Student: The target is the phosphocarrier protein HPr from Corynebacterium: MATQHVHVGSKVGIHARPASVIAERASRFQEEILIELIDSPEPDNEPADASSTLMLMALGAGYGDEVTITSTNAVAVEQIAQLIAQDLSD

The starting binder is a nanobody, numbered sequentially along its chain: EVQLVESGGGLVQPGRSLTLSCAASGFTIENDELGWYRQAPGKQRELVAAINPRGTHYADSVKGRFTISRDNAKNSIYLQMNSLRPEDTALYYCAAVFRATLKLYWGQGTQVTVSS

The two are predicted to dock like this:
């Protein structure tokens, strides 16, 4: 089980476009990849499946917020962490 | 052009059931992600349920009461809402991610009101 922490690099946060880009990359891996917002203001906020655009958007992660990426595939964790840290707001 | 059309909303008493439908056109939903969001007055839009190739996901507040399903032949998704409560009152939106463009599409919403 691999884990990384990363700050959201997209200036608009993990909204539709960044979420879709992340989800497309995550869907290329067979292993489940979970993303969790650190210090979420919403109680009982669930980890998001990184391959789900809709769940990623529901995290409510804004620019600069810290998230945890967890998977049994360490390469997937590294790639998704790098992508989350980029500004995908275009 | 991509369109999502919701139906099935209405006024119901607490404890009753409703089924929402969302018909998609302009793309085939077989491998795409679709889901239901809701927005109550004065609140932010929240995810209720999602369905994609990996499975289904539900908000904690609706687990055990709501069921999302997909009918590929009808190019539609459904939300079966059982044991409805006043706090389920909201405008319910269908959402879809079109895999070819990675664009997110929303329906216009269908109102669900749970009141005595």
């Amino acid at each position: 089980m691999a884990t990384q922490h990363v700050h959201v690099g997209s200036k608009v946060g993990i909204h539709a476009r960044p979420a879709s880009v992340i989800a497309e990359r995550a869907s290329r891996f067979q292993e489940e990849i979970l993303i969790e917002l650190i210090d979420s203001p919403e109680p009982d906020n669930e980890p998001a499946d990184a391959s789900s655009t809709l769940m990623l958007m529901a995290l409510g992660a804004g620019y600069g917020d810290e998230v945890t990426i967890t998977s049994t595939n360490a390469v997937a964790v590294e790639q998704i962490a790098q992508l989350i840290a980029q500004d995908l707001s275009d | 052009e991509v369109q999502l059309v919701e139906s099935g909303g209405g006024l119901v008493q607490p404890g009753r059931s409703l089924t929402l439908s969302c018909a998609a056109s302009g793309f085939t939903i077989e491998n795409d992600e679709l889901g239901w969001y809701r927005q109550a007055p004065g609140k932010q839009r929240e995810l209720v349920a999602a369905i994609n190739p990996r499975g289904t996901h539900y908000a904690d507040s609706v687990k055990g009461r709501f069921t999302i399903s997909r009918d590929n032949a009808k190019n539609s998704i459904y939300l079966q809402m059982n044991s409805l409560r006043p706090e389920d009152t909201a405008l319910y939106y269908c959402a879809a991610v079109f895999r070819a463009t990675l664009k997110l599409y929303w329906g216009q919403g269908t109102q669900v009101t749970v009141s005595s």

Tutor: Every structure and every effect on binding here is a computed prediction, not a measurement.

Student: The first round is N52T+L102Y. Binder N52 only grazes target S52, while L102 rests against target S20 and E24, with a backbone hydrogen bond to S20. Do these changes weaken the interaction?

Tutor: No, it is predicted to tighten, and this becomes the baseline. Y102 keeps those contacts, adds target A23 and hydrogen-bonds to S27, while T52 meets target S52 and M55. Binder R54 also gains a salt bridge to target D49. Tyrosine's reach and hydroxyl plausibly suit this partly polar helix, but either change could be responsible.

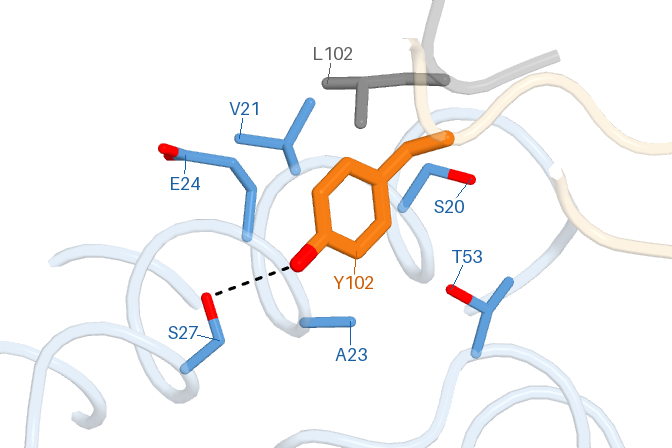
L102Y beside target S20, A23, E24 and S27, with the old side chain gray, the new one orange and target residues blue. Each close-up shows one of several predicted models, with close polar atoms joined by dashes; the discussion ignores those that don't recur across predictions.

Student: Next is L34E+T52I+H57P. L34 brushes target L54, T52 touches target S52 and M55, and H57 also touches M55. Does this variant enhance binding?

Tutor: No, it reduces predicted binding. The new residues keep those contacts, but binder L47 loses target L54 and M55. A charge at a normally inward-facing position, or proline's constrained backbone, may distort the binding face.

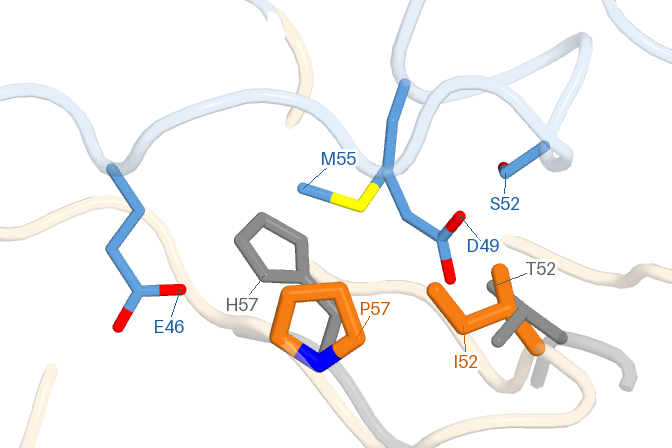
T52I and H57P with target E46, D49, S52 and M55.

Student: Binder R54 touches target E32, pairs with D49 and hydrogen-bonds to the Q30 backbone, while R99 skims target S27. Tell me whether R54V+R99F leaves binding better or worse than the baseline.

Tutor: Far worse, by prediction. The pose shifts, and although F99 reaches target E24, V54 finds no stable partner. Valine probably lacks the length and charge this acidic loop invites.

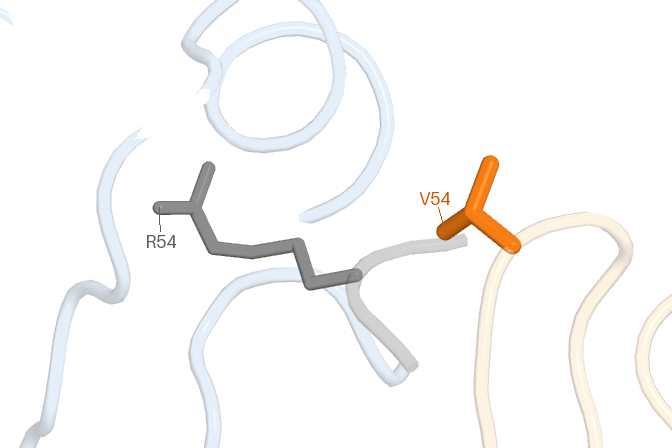
R54V, with the old binder laid onto the new pose and no target residue near enough to draw.

Student: A50I+R54S+Y102F replaces that arginine too, along with A50, which grazes target L54, and Y102, which hydrogen-bonds to target S27. Does it bind less well than the baseline?

Tutor: Yes, much less well in the model. I50 reaches target L54 and M55, but binder L47 loses both. S54 has no lasting contact, and F102 cannot make the S27 bond. The missing polar contacts may outweigh the new packing.

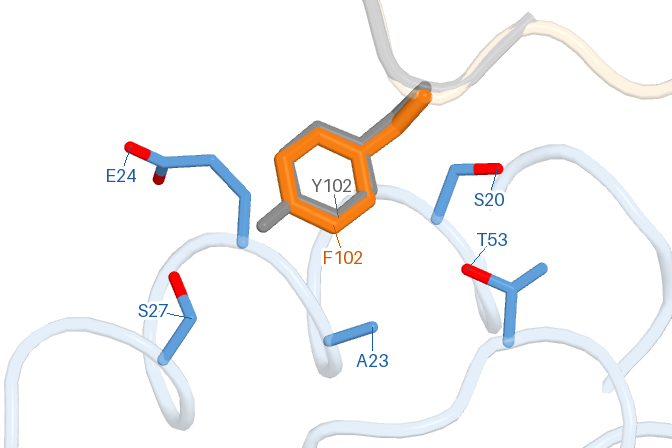
Y102F with target S20, A23, E24 and S27.

Student: Binder Y102 lies along target S20, A23 and E24, and L104 against target A16 and M57. Tighter or looser after Y102E+L104R?

Tutor: Looser, as computed. R104 keeps leucine's neighbors and hydrogen-bonds to target S20, but E102 retains only packing against S20. Losing the ring and placing a negative charge near target E24 are likely costs.

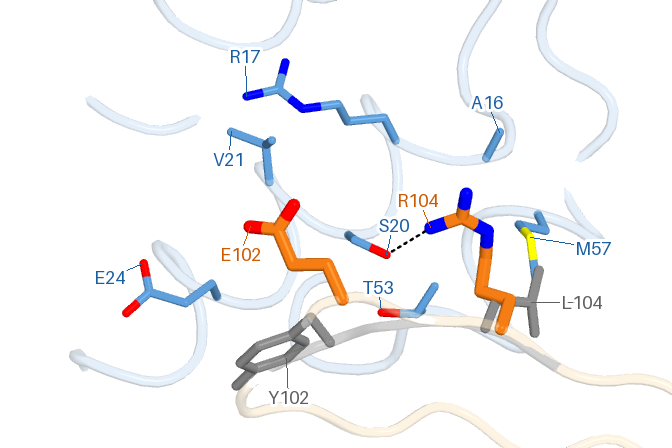
Y102E and L104R with target A16, S20, E24 and M57.

Student: Y58F+Y102K+L104I alters the same two residues, plus Y58, which hardly reaches target E46. Does it weaken the interaction?

Tutor: Yes, the predicted interaction weakens. K102 trades the target S27 bond for bonds to T53 and S51, I104 swaps target A16 for L54, and F58 has no steady partner. Binder L47 again loses target L54 and M55, so extra hydrogen bonds may not repay lost hydrophobic packing.

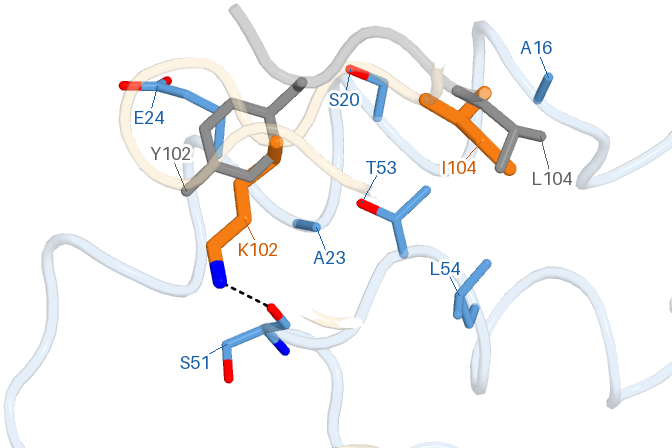
Y102K and L104I with target A16, S20, E24, S51, T53 and L54.

Student: R54L+Y102G replaces the arginine paired with target D49 and the tyrosine spanning target S20 to S27. Does it enhance binding?

Tutor: No, modelled binding falls sharply. Both new residues merely skim the target, and binder Y37 loses its hydrogen bond to the target L54 backbone. Leucine has no charge and glycine no side chain, so two anchors probably go at once.

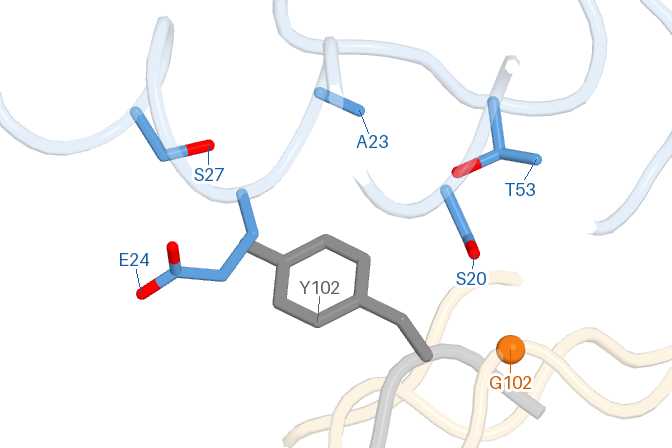
Y102G with target S20, A23, E24 and S27.

Student: R54Y+Y102H+L104M changes both again, plus the leucine against target A16 and M57. Is binding better or worse than the baseline?

Tutor: It is predicted to be far worse. No reliable pose emerges, so contacts cannot explain the result, although keeping these side chains large seems insufficient.

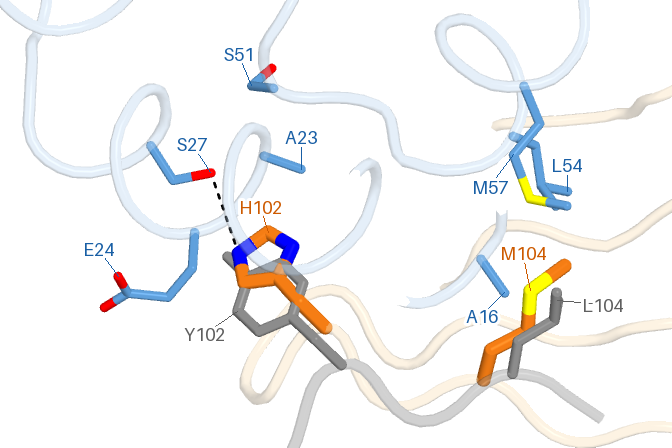
Y102H and L104M with target A16, A23, E24, S27 and M57.

Student: In R54Q+V97N+L104T, the old residues meet target D49, target T53 and L54, and target A16 and M57, respectively. Does this variant bind less well?

Tutor: Yes, far less well by prediction, and its placement is uncertain. Making two hydrophobic contacts polar while removing a charge is a plausible cause.

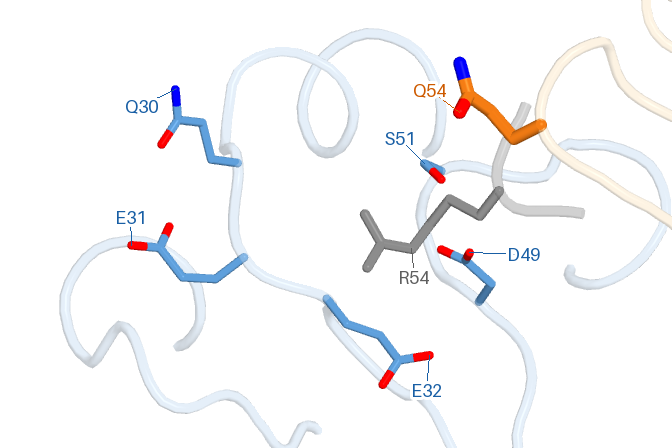
R54Q laid onto the earlier design's pose, with target Q30, E32, D49 and S51.

Student: Binder L34 and G35 sit at the fringe of target L54, and Y58 at the fringe of target E46. Tighter or looser after L34Y+G35K+Y58L?

Tutor: Much looser in the model, with a different pose. K35 forms a salt bridge to target D49 and a hydrogen bond to S51, while Y34 and L58 hold nothing steadily. Lysine may not fit where glycine sits, forcing a poorer arrangement despite those bonds.

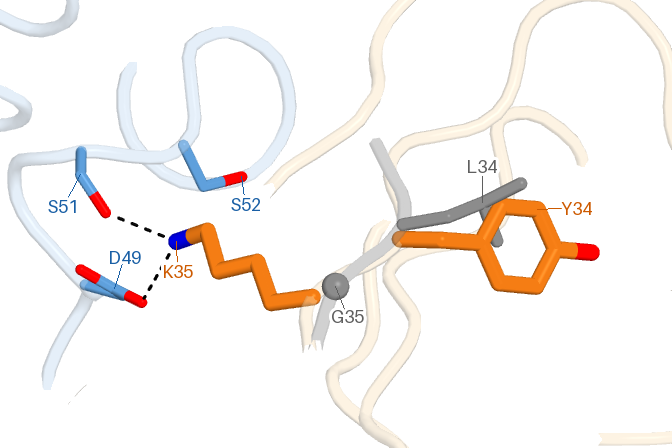
G35K and L34Y with target D49, S51 and S52, the old binder laid onto the new pose.

Student: A50M+R54H replaces the alanine grazing target L54 and the arginine on target Q30, E32 and D49. Does it weaken the interaction?

Tutor: Yes, the computed interaction weakens greatly. M50 touches target M55, but H54 has no stable contact and binder L47 loses target L54. Histidine, shorter and mostly neutral, is probably a poor substitute for arginine.

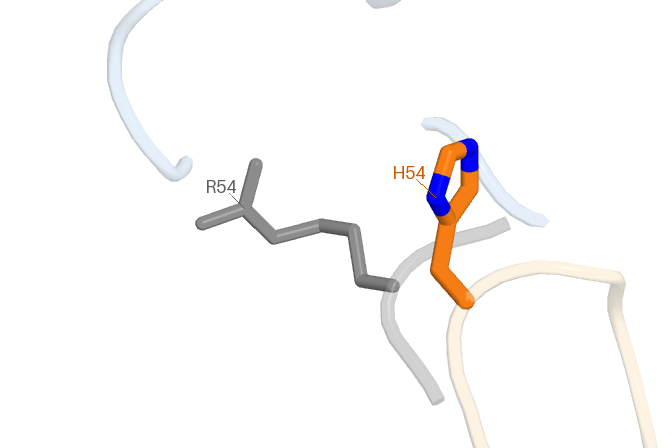
R54H, with the old binder laid onto the new pose and no target residue within drawing range.

Student: Binder H57 rests on target M55, Y58 brushes target E46, and L104 meets target A16 and M57. Does H57N+Y58N+L104K enhance binding?

Tutor: No, expected binding drops steeply, with no dependable pose to inspect. Exchanging two rings and a leucine for polar side chains may remove too much packing surface.

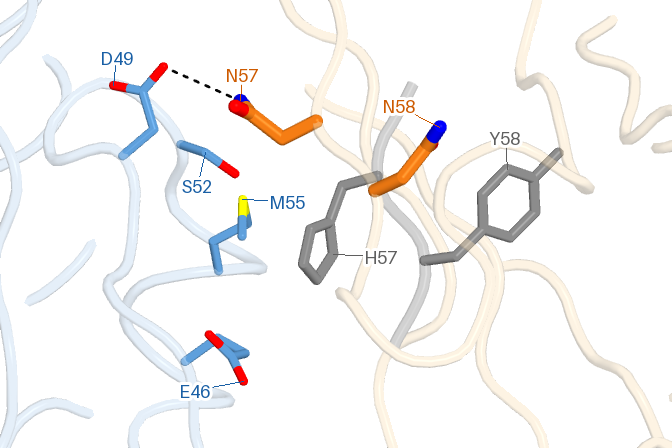
H57N and Y58N with target E46, D49, S52 and M55.

Student: A95V+L104F enlarges that same leucine and A95, which just reaches target L54. Tell me whether binding ends up better or worse.

Tutor: Far worse, according to the prediction. V95 presses against target L54 and F104 adds target T53, but binder Y37 and L47 both lose their packing against L54, and L47 also loses target M55. Added bulk may push the target off the nanobody's framework.

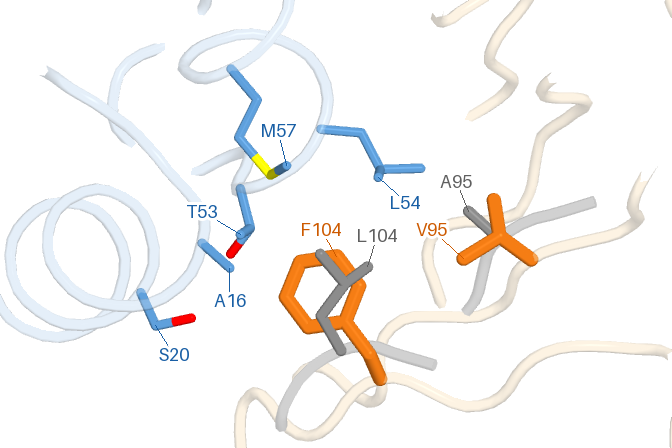
L104F and A95V with target A16, T53, L54 and M57.

Student: G35D+R54A changes the glycine bordering target L54 and the arginine paired with target D49. Does it bind less well than the baseline?

Tutor: Yes, predicted binding is much poorer, and the pose is unresolved. Aspartate would put a charge near a hydrophobic side chain, and alanine cannot replace arginine's bonds. Either could matter.

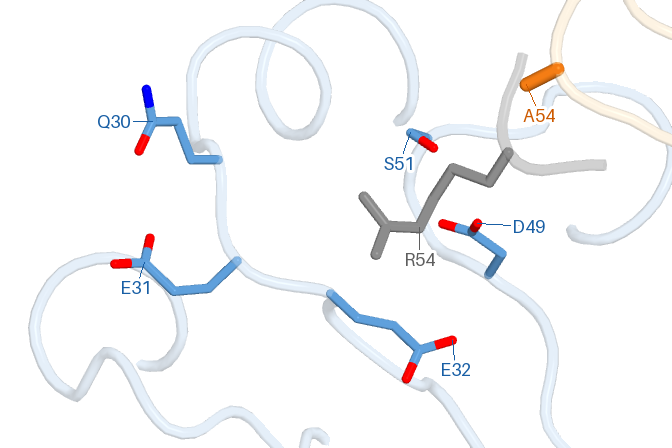
R54A laid onto the earlier design's pose, with target Q30, E32, D49 and S51.

Student: The baseline is still N52T+L102Y. Its T52 touches target S52 and M55, H57 touches target M55, and V97 touches target T53 and L54. Tighter or looser after T52N+H57Y+V97L?

Tutor: Tighter, as modelled, and this becomes the baseline. The pose shifts: Y57 spreads across target D49, S51, S52 and M55, the restored N52 hydrogen-bonds to the target S51 backbone, and L97 keeps only T53. Binder Y37 loses target L54, while binder A50 closes against it. The broad tyrosine contact is an appealing explanation, though its effect is not isolated.

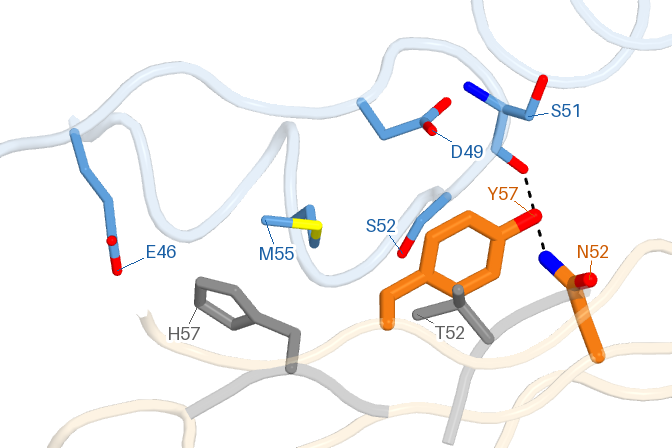
H57Y and T52N with target D49, S51, S52 and M55.

Student: Binder R99 now forms a salt bridge with target E24, and G35 still borders target L54. Does G35D+R99S weaken the interaction?

Tutor: Yes, severely in the prediction, leaving no trustworthy pose. Serine cannot keep that salt bridge, and this is another poor result with a charged residue at binder position 35, suggesting little tolerance there for bulk or charge.

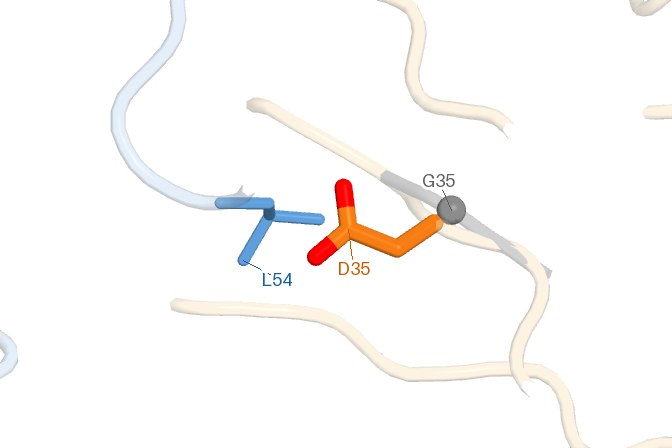
G35D laid onto the earlier design's pose, with target L54.

Student: Binder T56 has no consistent target contact, and A59 only brushes target E46. Does T56A+A59K enhance binding?

Tutor: Yes, it enhances predicted binding, and both changes are kept. A56 remains out of contact, while K59 lies against target E46 and M55 and forms a salt bridge with E46. Lysine may also offset the repulsion between target E46 and binder D60, though T56A could contribute.

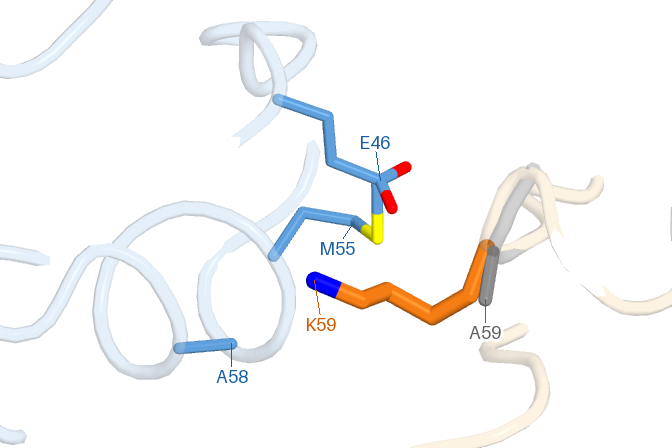
A59K with target E46, M55 and A58.

Student: Which design is best overall?

Tutor: This latest baseline, carrying T56A+H57Y+A59K+V97L+L102Y, with position 52 back to asparagine. It is predicted to bind far better than the start, with a confidently modelled interface: EVQLVESGGGLVQPGRSLTLSCAASGFTIENDELGWYRQAPGKQRELVAAINPRGAYYKDSVKGRFTISRDNAKNSIYLQMNSLRPEDTALYYCAALFRATYKLYWGQGTQVTVSS

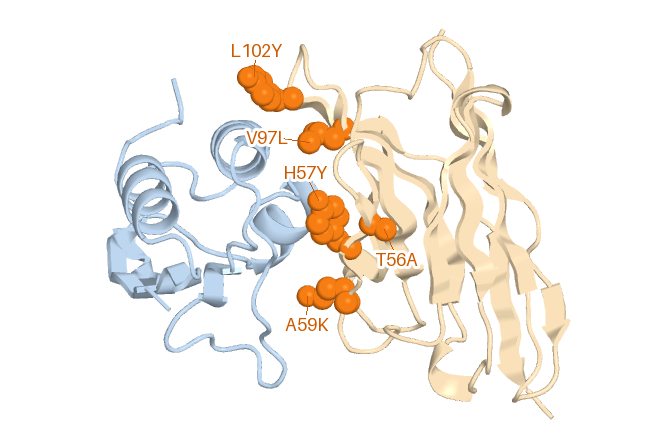
The whole final complex, with the target pale blue, the binder pale orange and side chains that differ from the start as orange spheres.

Student: So what does this target want from a binder?

Tutor: The predictions favor a closely fitted hydrophobic center with polar contacts around it. Binder L47 covers target L54, M55 and A58, with the small A50 against target L54 and L97 against target T53. Binder E33 hydrogen-bonds to target S52 and the T53 and L54 backbone. Alongside, the favored design has asparagine at 52 bonding to the target S51 backbone, and tyrosines at 57 and 102, the latter ending up against target A16, R17 and S20.

At the edges, the predictions favor long, positive side chains: K59 for target E46, R99 for target E24, and R54. Every variant replacing R54 fares far worse, though always with other changes. In the final pose it bonds to the target S27 and F29 backbone, so reach and hydrogen bonding may matter as much as charge.

They disfavor charged replacements for binder G35, extra bulk at 50 or 95, and combinations that replace Y102 or L104 or pull L47 off the target. Since the changes all come in groups, these preferences are inferences, but new contacts repeatedly fail to help when that central L47 packing is lost.